A binder for this site on the PH domain-containing protein from Nitrobacter had to cover nonpolar side chains set among charges. On the target, leucine and tryptophan lay beside glutamate and arginine in a helix, while nearby strands presented valines and backbone groups available for hydrogen bonding.

Target sequence: MAYALFYQDQRIGAAAPTELEAWRRALHSGLITNIPVSDHRKVQVLQRGLYVKQVNGDLEHRSDRELSTEIS

Starting minibinder, 92 residues: SSEEELRRLLRRLIREGPSPGSRERLVRAIEETIRRERITSDEAVMRFVRRLAREPDFQRVMRLLFRDEGEMTPERMEQFLRNIAIDVLEEQ

Folding the sequences together gives this model.
Amino acid sequence: MAYALFYQDQRIGAAAPTELEAWRRALHSGLITNIPVSDHRKVQVLQRGLYVKQVNGDLEHRSDRELSTEIS
Amino acid sequence: SSEEELRRLLRRLIREGPSPGSRERLVRAIEETIRRERITSDEAVMRFVRRLAREPDFQRVMRLLFRDEGEMTPERMEQFLRNIAIDVLEEQ
């Protein structure tokens, strides 16, 4: 199973092995909105239009990276 | 029991309305539920998050407390809960 970040139906970056890992990567990308909770606490959510979705991404994305150096 | 405490807080917030510190009390109650119920695997987190985000009392409280933060859709509530869960898991 694999999960990836999307913006307006366009996949951003490589797939992650779990939904939580894809989410963690998205939060580290800085594409987030802070929701204030208190003076010292914010909770982060993705900016609008971004979401994490399961992909039927087979392993082809990993293998074409290995051998794609021959393209032009 | 921790989940029962969270549900009691939700009903109290609905009945009494928001007050200073209500957002922080909600977040801390969610964190405590995750810790005490030992919700540590990805699957358990996802199950908890989806279940809570679909509870009418929780949705009502989220819209009450965070009405100034943009539209609070069920998907945004799930994101909110996932972030809290990640923070708790990283502490451990």

All structures were modelled, so every effect on binding is a prediction rather than a measurement. Each variant was made from the best binder so far, the incumbent. Residues belong to the binder unless assigned to the target.

## Variant 1

Arg23Leu, Asp42Ile and Glu71Lys came together. Arg23 had touched target Pro36 and Val37, Asp42 had rested on target Leu20, and Glu71 had grazed target Arg48. The modelled interface deteriorated sharply. No reliable pose emerged to show why.

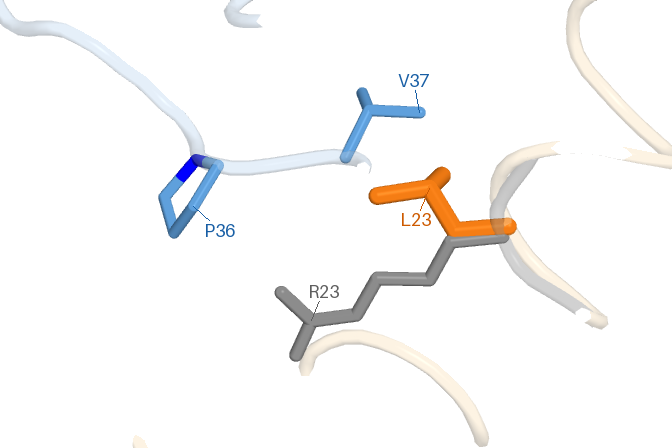
Arg23Leu overlaid on the earlier pose, with the old side chain gray, the new one orange, and target Pro36 and Val37 blue. The close-ups each come from a single predicted structure, whose polar contacts are dashed; the discussion ignores those that don't recur across predictions.

## Variant 2

Arg23Lys replaced an arginine that hydrogen-bonded to the backbone of target Pro36 and lay against Val37. Predicted binding was essentially unchanged. Lysine kept only the Val37 contact, while Arg76 gained a bond to the target Leu46 backbone, possibly compensating.

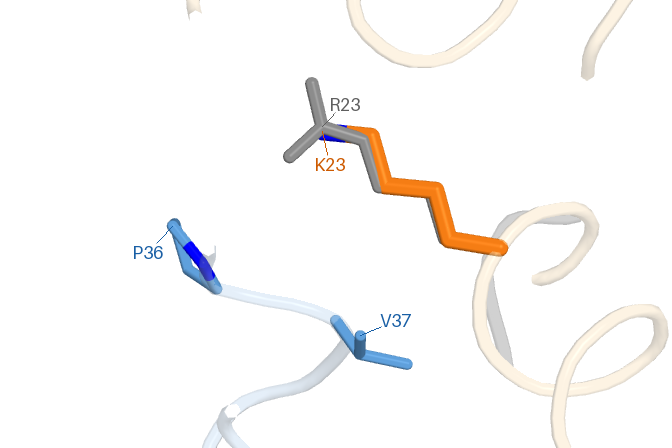
Arg23Lys beside target Pro36 and Val37.

## Variant 3

Glu24Asp, Glu31Gln and Asp42Ser altered residues that met target Ser38, Arg41 and Leu20, respectively. The predicted effect was strongly negative, and the binder could not be placed reliably. Removing the charge of Glu31, which had formed a salt bridge, may have contributed.

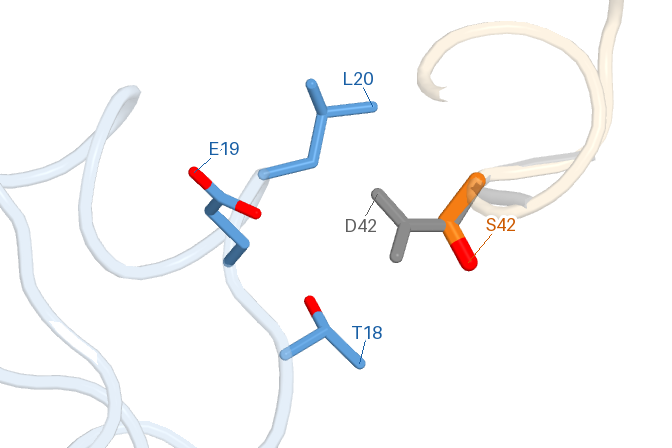
Asp42Ser overlaid on the earlier pose, near target Thr18, Glu19 and Leu20.

## Variant 4

Arg76Tyr, in helix 5, removed a positive charge close to target Arg48. The modelled interaction got weaker. Tyrosine lay against target Ile35 and Val45, apparently favorable contacts that did not explain the loss.

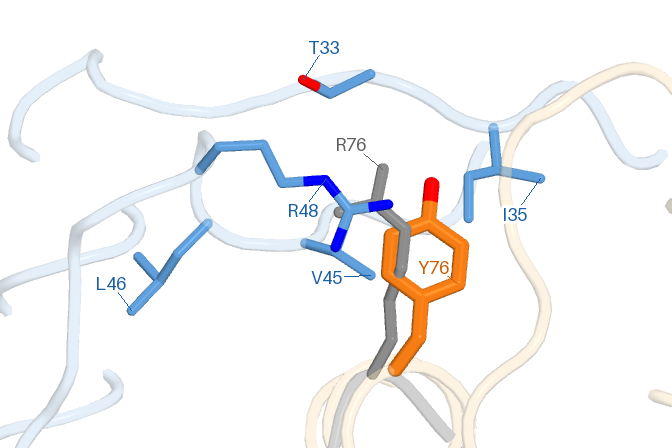
Arg76Tyr among target Ile35, Val45 and Arg48.

## Variant 5

Gln79Ala shortened a helix 5 residue that touched target Trp23, Val45 and Leu46 and hydrogen-bonded to the Leu46 backbone. This was predicted to weaken binding. Alanine only brushed target Val45 and Leu46, suggesting that glutamine's reach or its amide mattered.

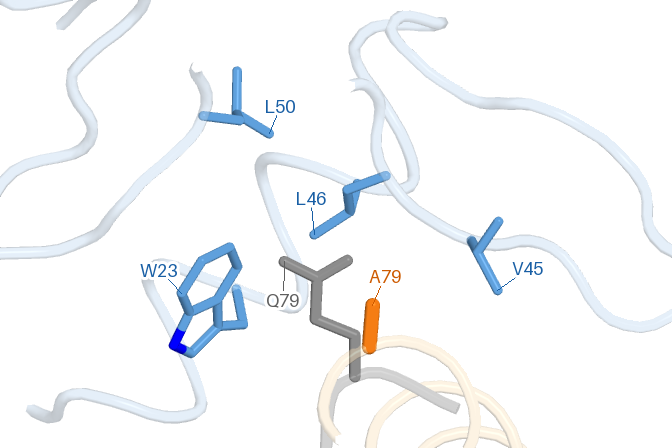
Gln79Ala with target Trp23, Val45 and Leu46.

## Variant 6

Glu69Gln, in a loop against target Ile35 and Pro36, accompanied Asn83Ser and Asp87Arg in helix 5. Asn83 had contacted target Val43 and Gln44, and Asp87 had paired with target Arg41. The modelled interface improved, and this variant became the incumbent.

Gln69 kept the loop contacts, and Ser83 retained a bond to the target Gln44 backbone. Arg87 bonded to the target Lys42 backbone, and Arg76 to that of target Leu46. These gains perhaps outweighed exchanging a salt bridge for neighboring positive charges, though no single replacement could be credited.

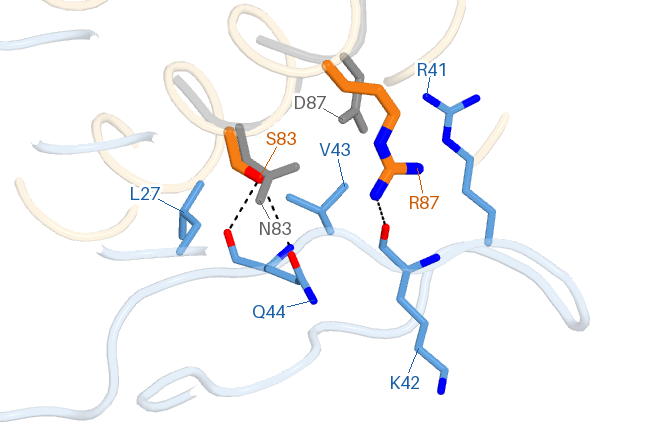
Asn83Ser and Asp87Arg along target Arg41, Lys42, Val43 and Gln44.

## Variant 7

Glu31Met, Asp42Ser and Ile86Leu spanned three helices. Glu31 had paired with target Arg41, Asp42 had touched target Thr18 and Leu20, and Ile86 had covered target Leu20, Trp23 and Arg24. The modelled interaction got much weaker. In a different pose, Met31 lacked a steady partner, Ser42 met target Asp39 and Lys42, and Leu86 met target His40, Val43 and Gln44. The original residues may jointly have set the orientation.

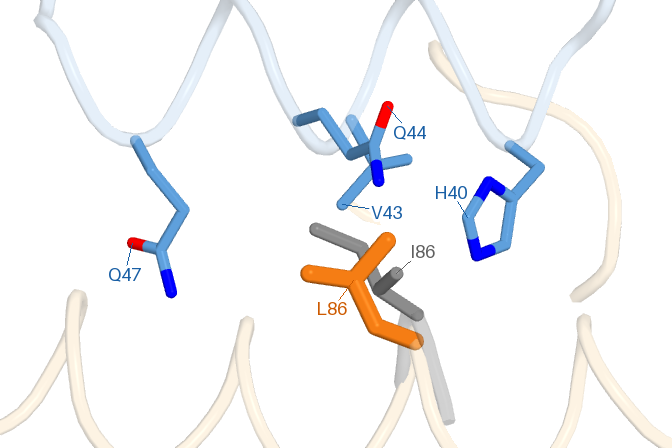
Ile86Leu near target His40, Val43 and Gln44, with the old binder overlaid on the new pose.

## Variant 8

Arg50Lys changed a helix 3 residue that had no persistent target contact in this incumbent. The predicted effect was neutral. Lysine found no partner either, so probably little was at stake.

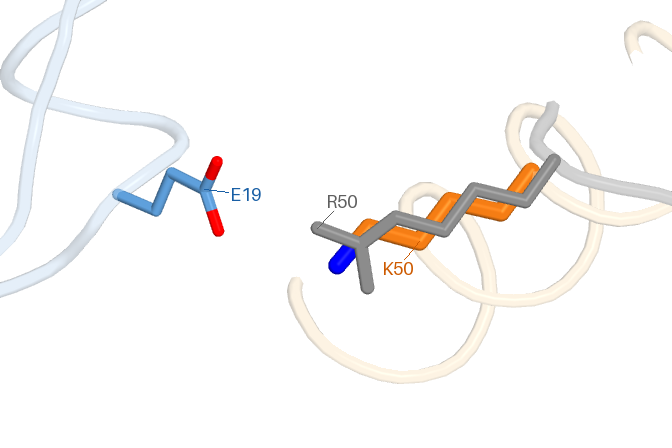
Arg50Lys and target Glu19.

## Variant 9

Arg23Lys was repeated on this incumbent, where arginine still engaged target Pro36 and Val37. The modelled interaction held steady. Lysine touched Val37 but lost the backbone bond, and Arg87 lost its bond to target Lys42, suggesting that neither was essential.

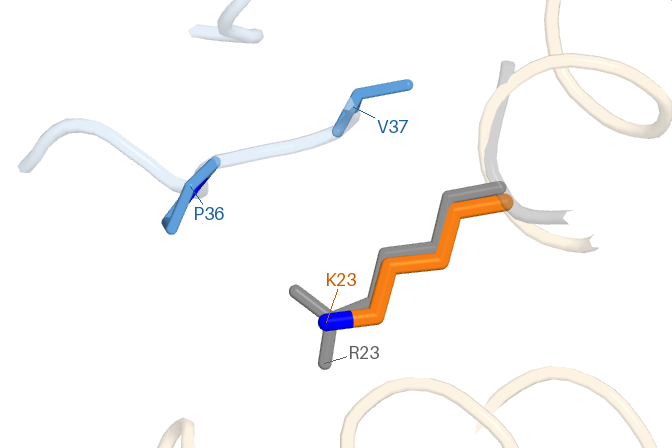
Arg23Lys next to target Pro36 and Val37.

## Variant 10

Gln79Phe put a ring where glutamine touched target Trp23 and Val45 and bonded to the Leu46 backbone. The modelled interface deteriorated. Phenylalanine contacted all three, but positions 79 and 76 both lost their bonds to target Leu46. Together with the alanine result, this suggested that nonpolar contact could not substitute for the amide.

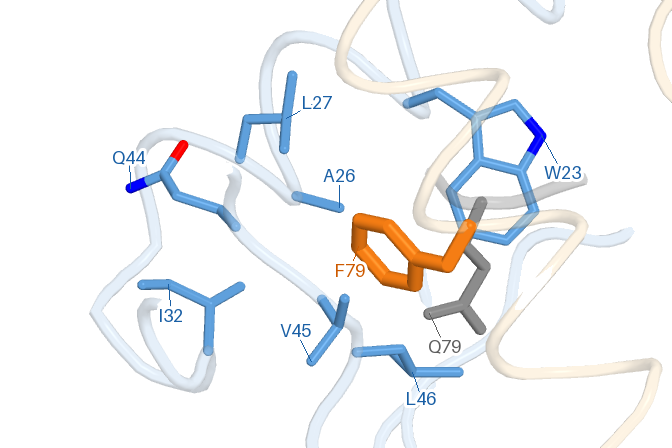
Gln79Phe among target Trp23, Val45 and Leu46.

## Variant 11

Arg82Val replaced a helix 5 arginine lying against target Trp23. It was predicted to strengthen binding greatly and was carried forward. Valine kept that contact, and Arg87 no longer sat near the like charge of target Arg41. A compact nonpolar group probably covered the indole ring at less cost than a flexible, charged one.

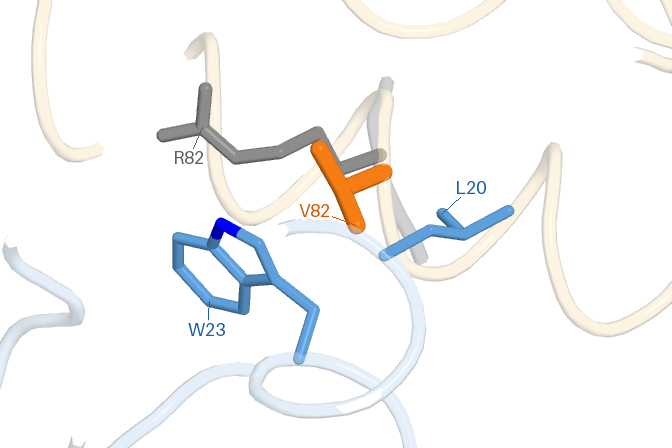
Arg82Val beside target Leu20 and Trp23.

## Variant 12

Arg50Lys recurred, with Arg50 now forming a salt bridge to target Glu19. Predicted binding stayed about level. Lysine preserved the bridge, so either positive side chain seemed adequate.

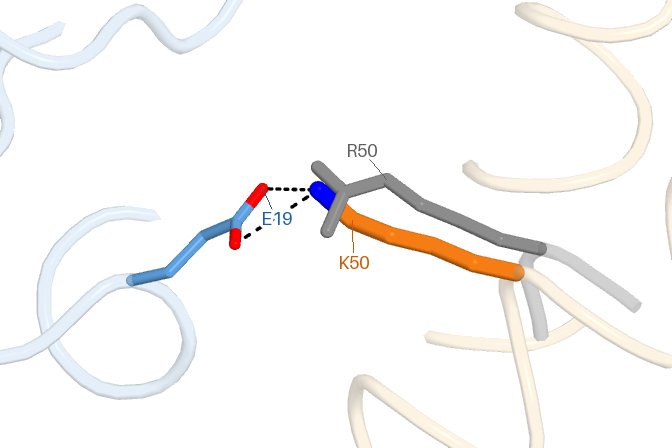
Arg50Lys with target Glu19.

## Variant 13

Arg23Lys again replaced the arginine at target Pro36 and Val37. The modelled interface was about as good as before. Only the Val37 contact survived, further evidence that the bond to Pro36 was dispensable.

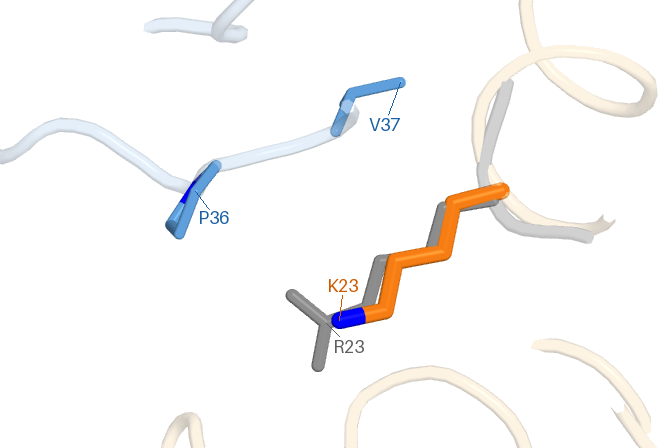
Arg23Lys near target Pro36 and Val37.

## Variant 14

Arg23Tyr, Ser83Lys and Glu90Lys were combined. Arg23 and Ser83 had bonded to the target backbone at Pro36 and Gln44, and Glu90 had engaged target Arg24 and His28. The predicted effect was severely negative.

The pose shifted, putting Tyr23 against target Pro36, Ser38 and Asp39, and Lys83 against target Ile32, Thr33 and Ile35. Lys90 had no stable partner. Charge reversal at 90 and added bulk at 83 were plausible causes that could not be separated.

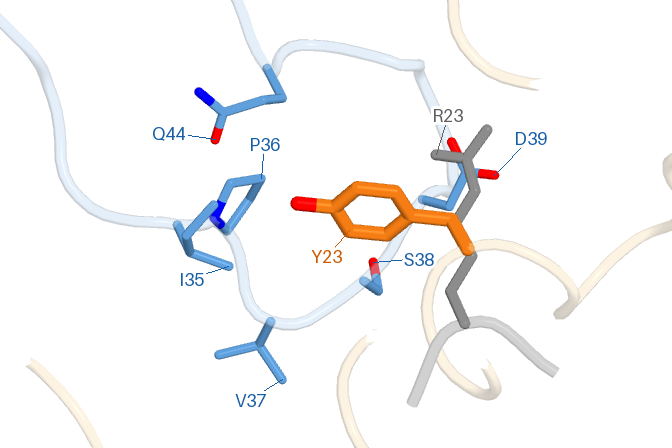
Arg23Tyr with target Pro36, Ser38 and Asp39.

## Variant 15

Arg76Tyr returned, with arginine now touching target Val45 and Arg48 and bonding to the Leu46 backbone. The modelled interaction got stronger, giving a new incumbent. Tyrosine lay against target Val45 and Arg48 without charge repulsion, while Glu24 and Gln79 gained bonds to the target backbone at Val37 and Gln47. In variant 4 the ring had met target Ile35 instead of Arg48, so the intervening replacements may have allowed a more favorable placement.

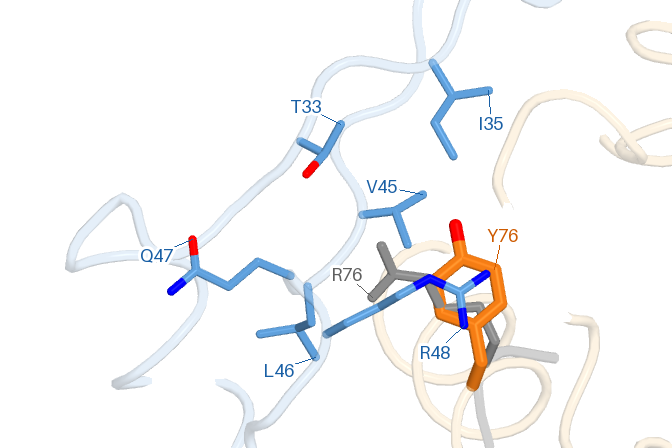
Arg76Tyr beside target Val45, Gln47 and Arg48.

## Variant 16

Val45Ala, Ile86His and Leu89Gly changed three binder residues around target Leu20, which Leu89 only grazed. Ile86 also covered target Trp23, Arg24 and Leu27. The modelled interface deteriorated greatly. His86 retained only target Arg24 and Leu27, Ala45 scarcely reached target Leu20, and Gly89 made no lasting contact. Lost nonpolar cover was a likely cause, and glycine may also have loosened the helix.

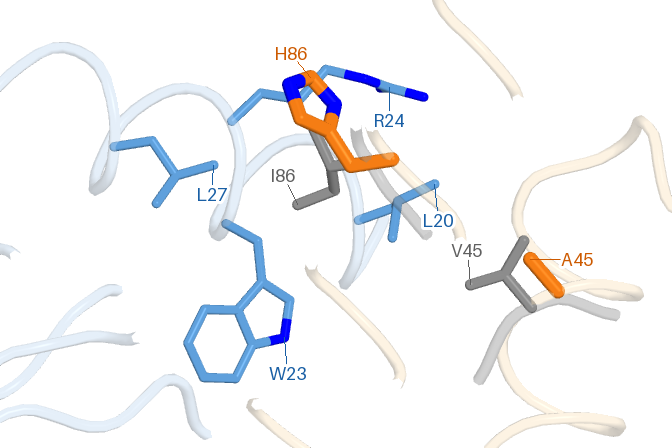
Ile86His and Val45Ala facing target Leu20, Trp23, Arg24 and Leu27.

## The resulting binder

Variant 15 was the overall best, carrying Glu69Gln, Arg76Tyr, Arg82Val, Asn83Ser and Asp87Arg. Its interface was modelled with confidence, and its predicted binding was far stronger than at the start.

Final sequence: SSEEELRRLLRRLIREGPSPGSRERLVRAIEETIRRERITSDEAVMRFVRRLAREPDFQRVMRLLFRDQGEMTPEYMEQFLVSIAIRVLEEQ

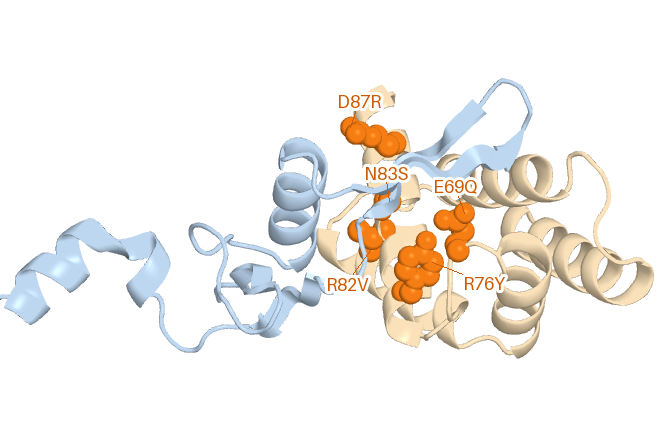
The final complex, with the target pale blue, the binder pale orange and the replaced side chains as orange spheres.

The predictions favored an interface carried mainly by helix 5, with nonpolar Val82 and Ile86 against target Trp23 and its surroundings. Along the target strand, they favored side chains able to bond to backbone, most clearly Gln79, with Ser83 alongside. Tyr76 suited target Val45 and Arg48, but only in the later background. At the edges, Glu31, Arg50 and Glu90 met target Arg41, Glu19 and His28, and positions 23 and 50 accepted arginine or lysine.

The predictions argued against alanine or phenylalanine at 79. With less certainty about individual residues, they also disfavored combinations that replaced Asp42, neutralized Glu31, put lysines at 83 and 90, or stripped the nonpolar cover from target Leu20 and Trp23.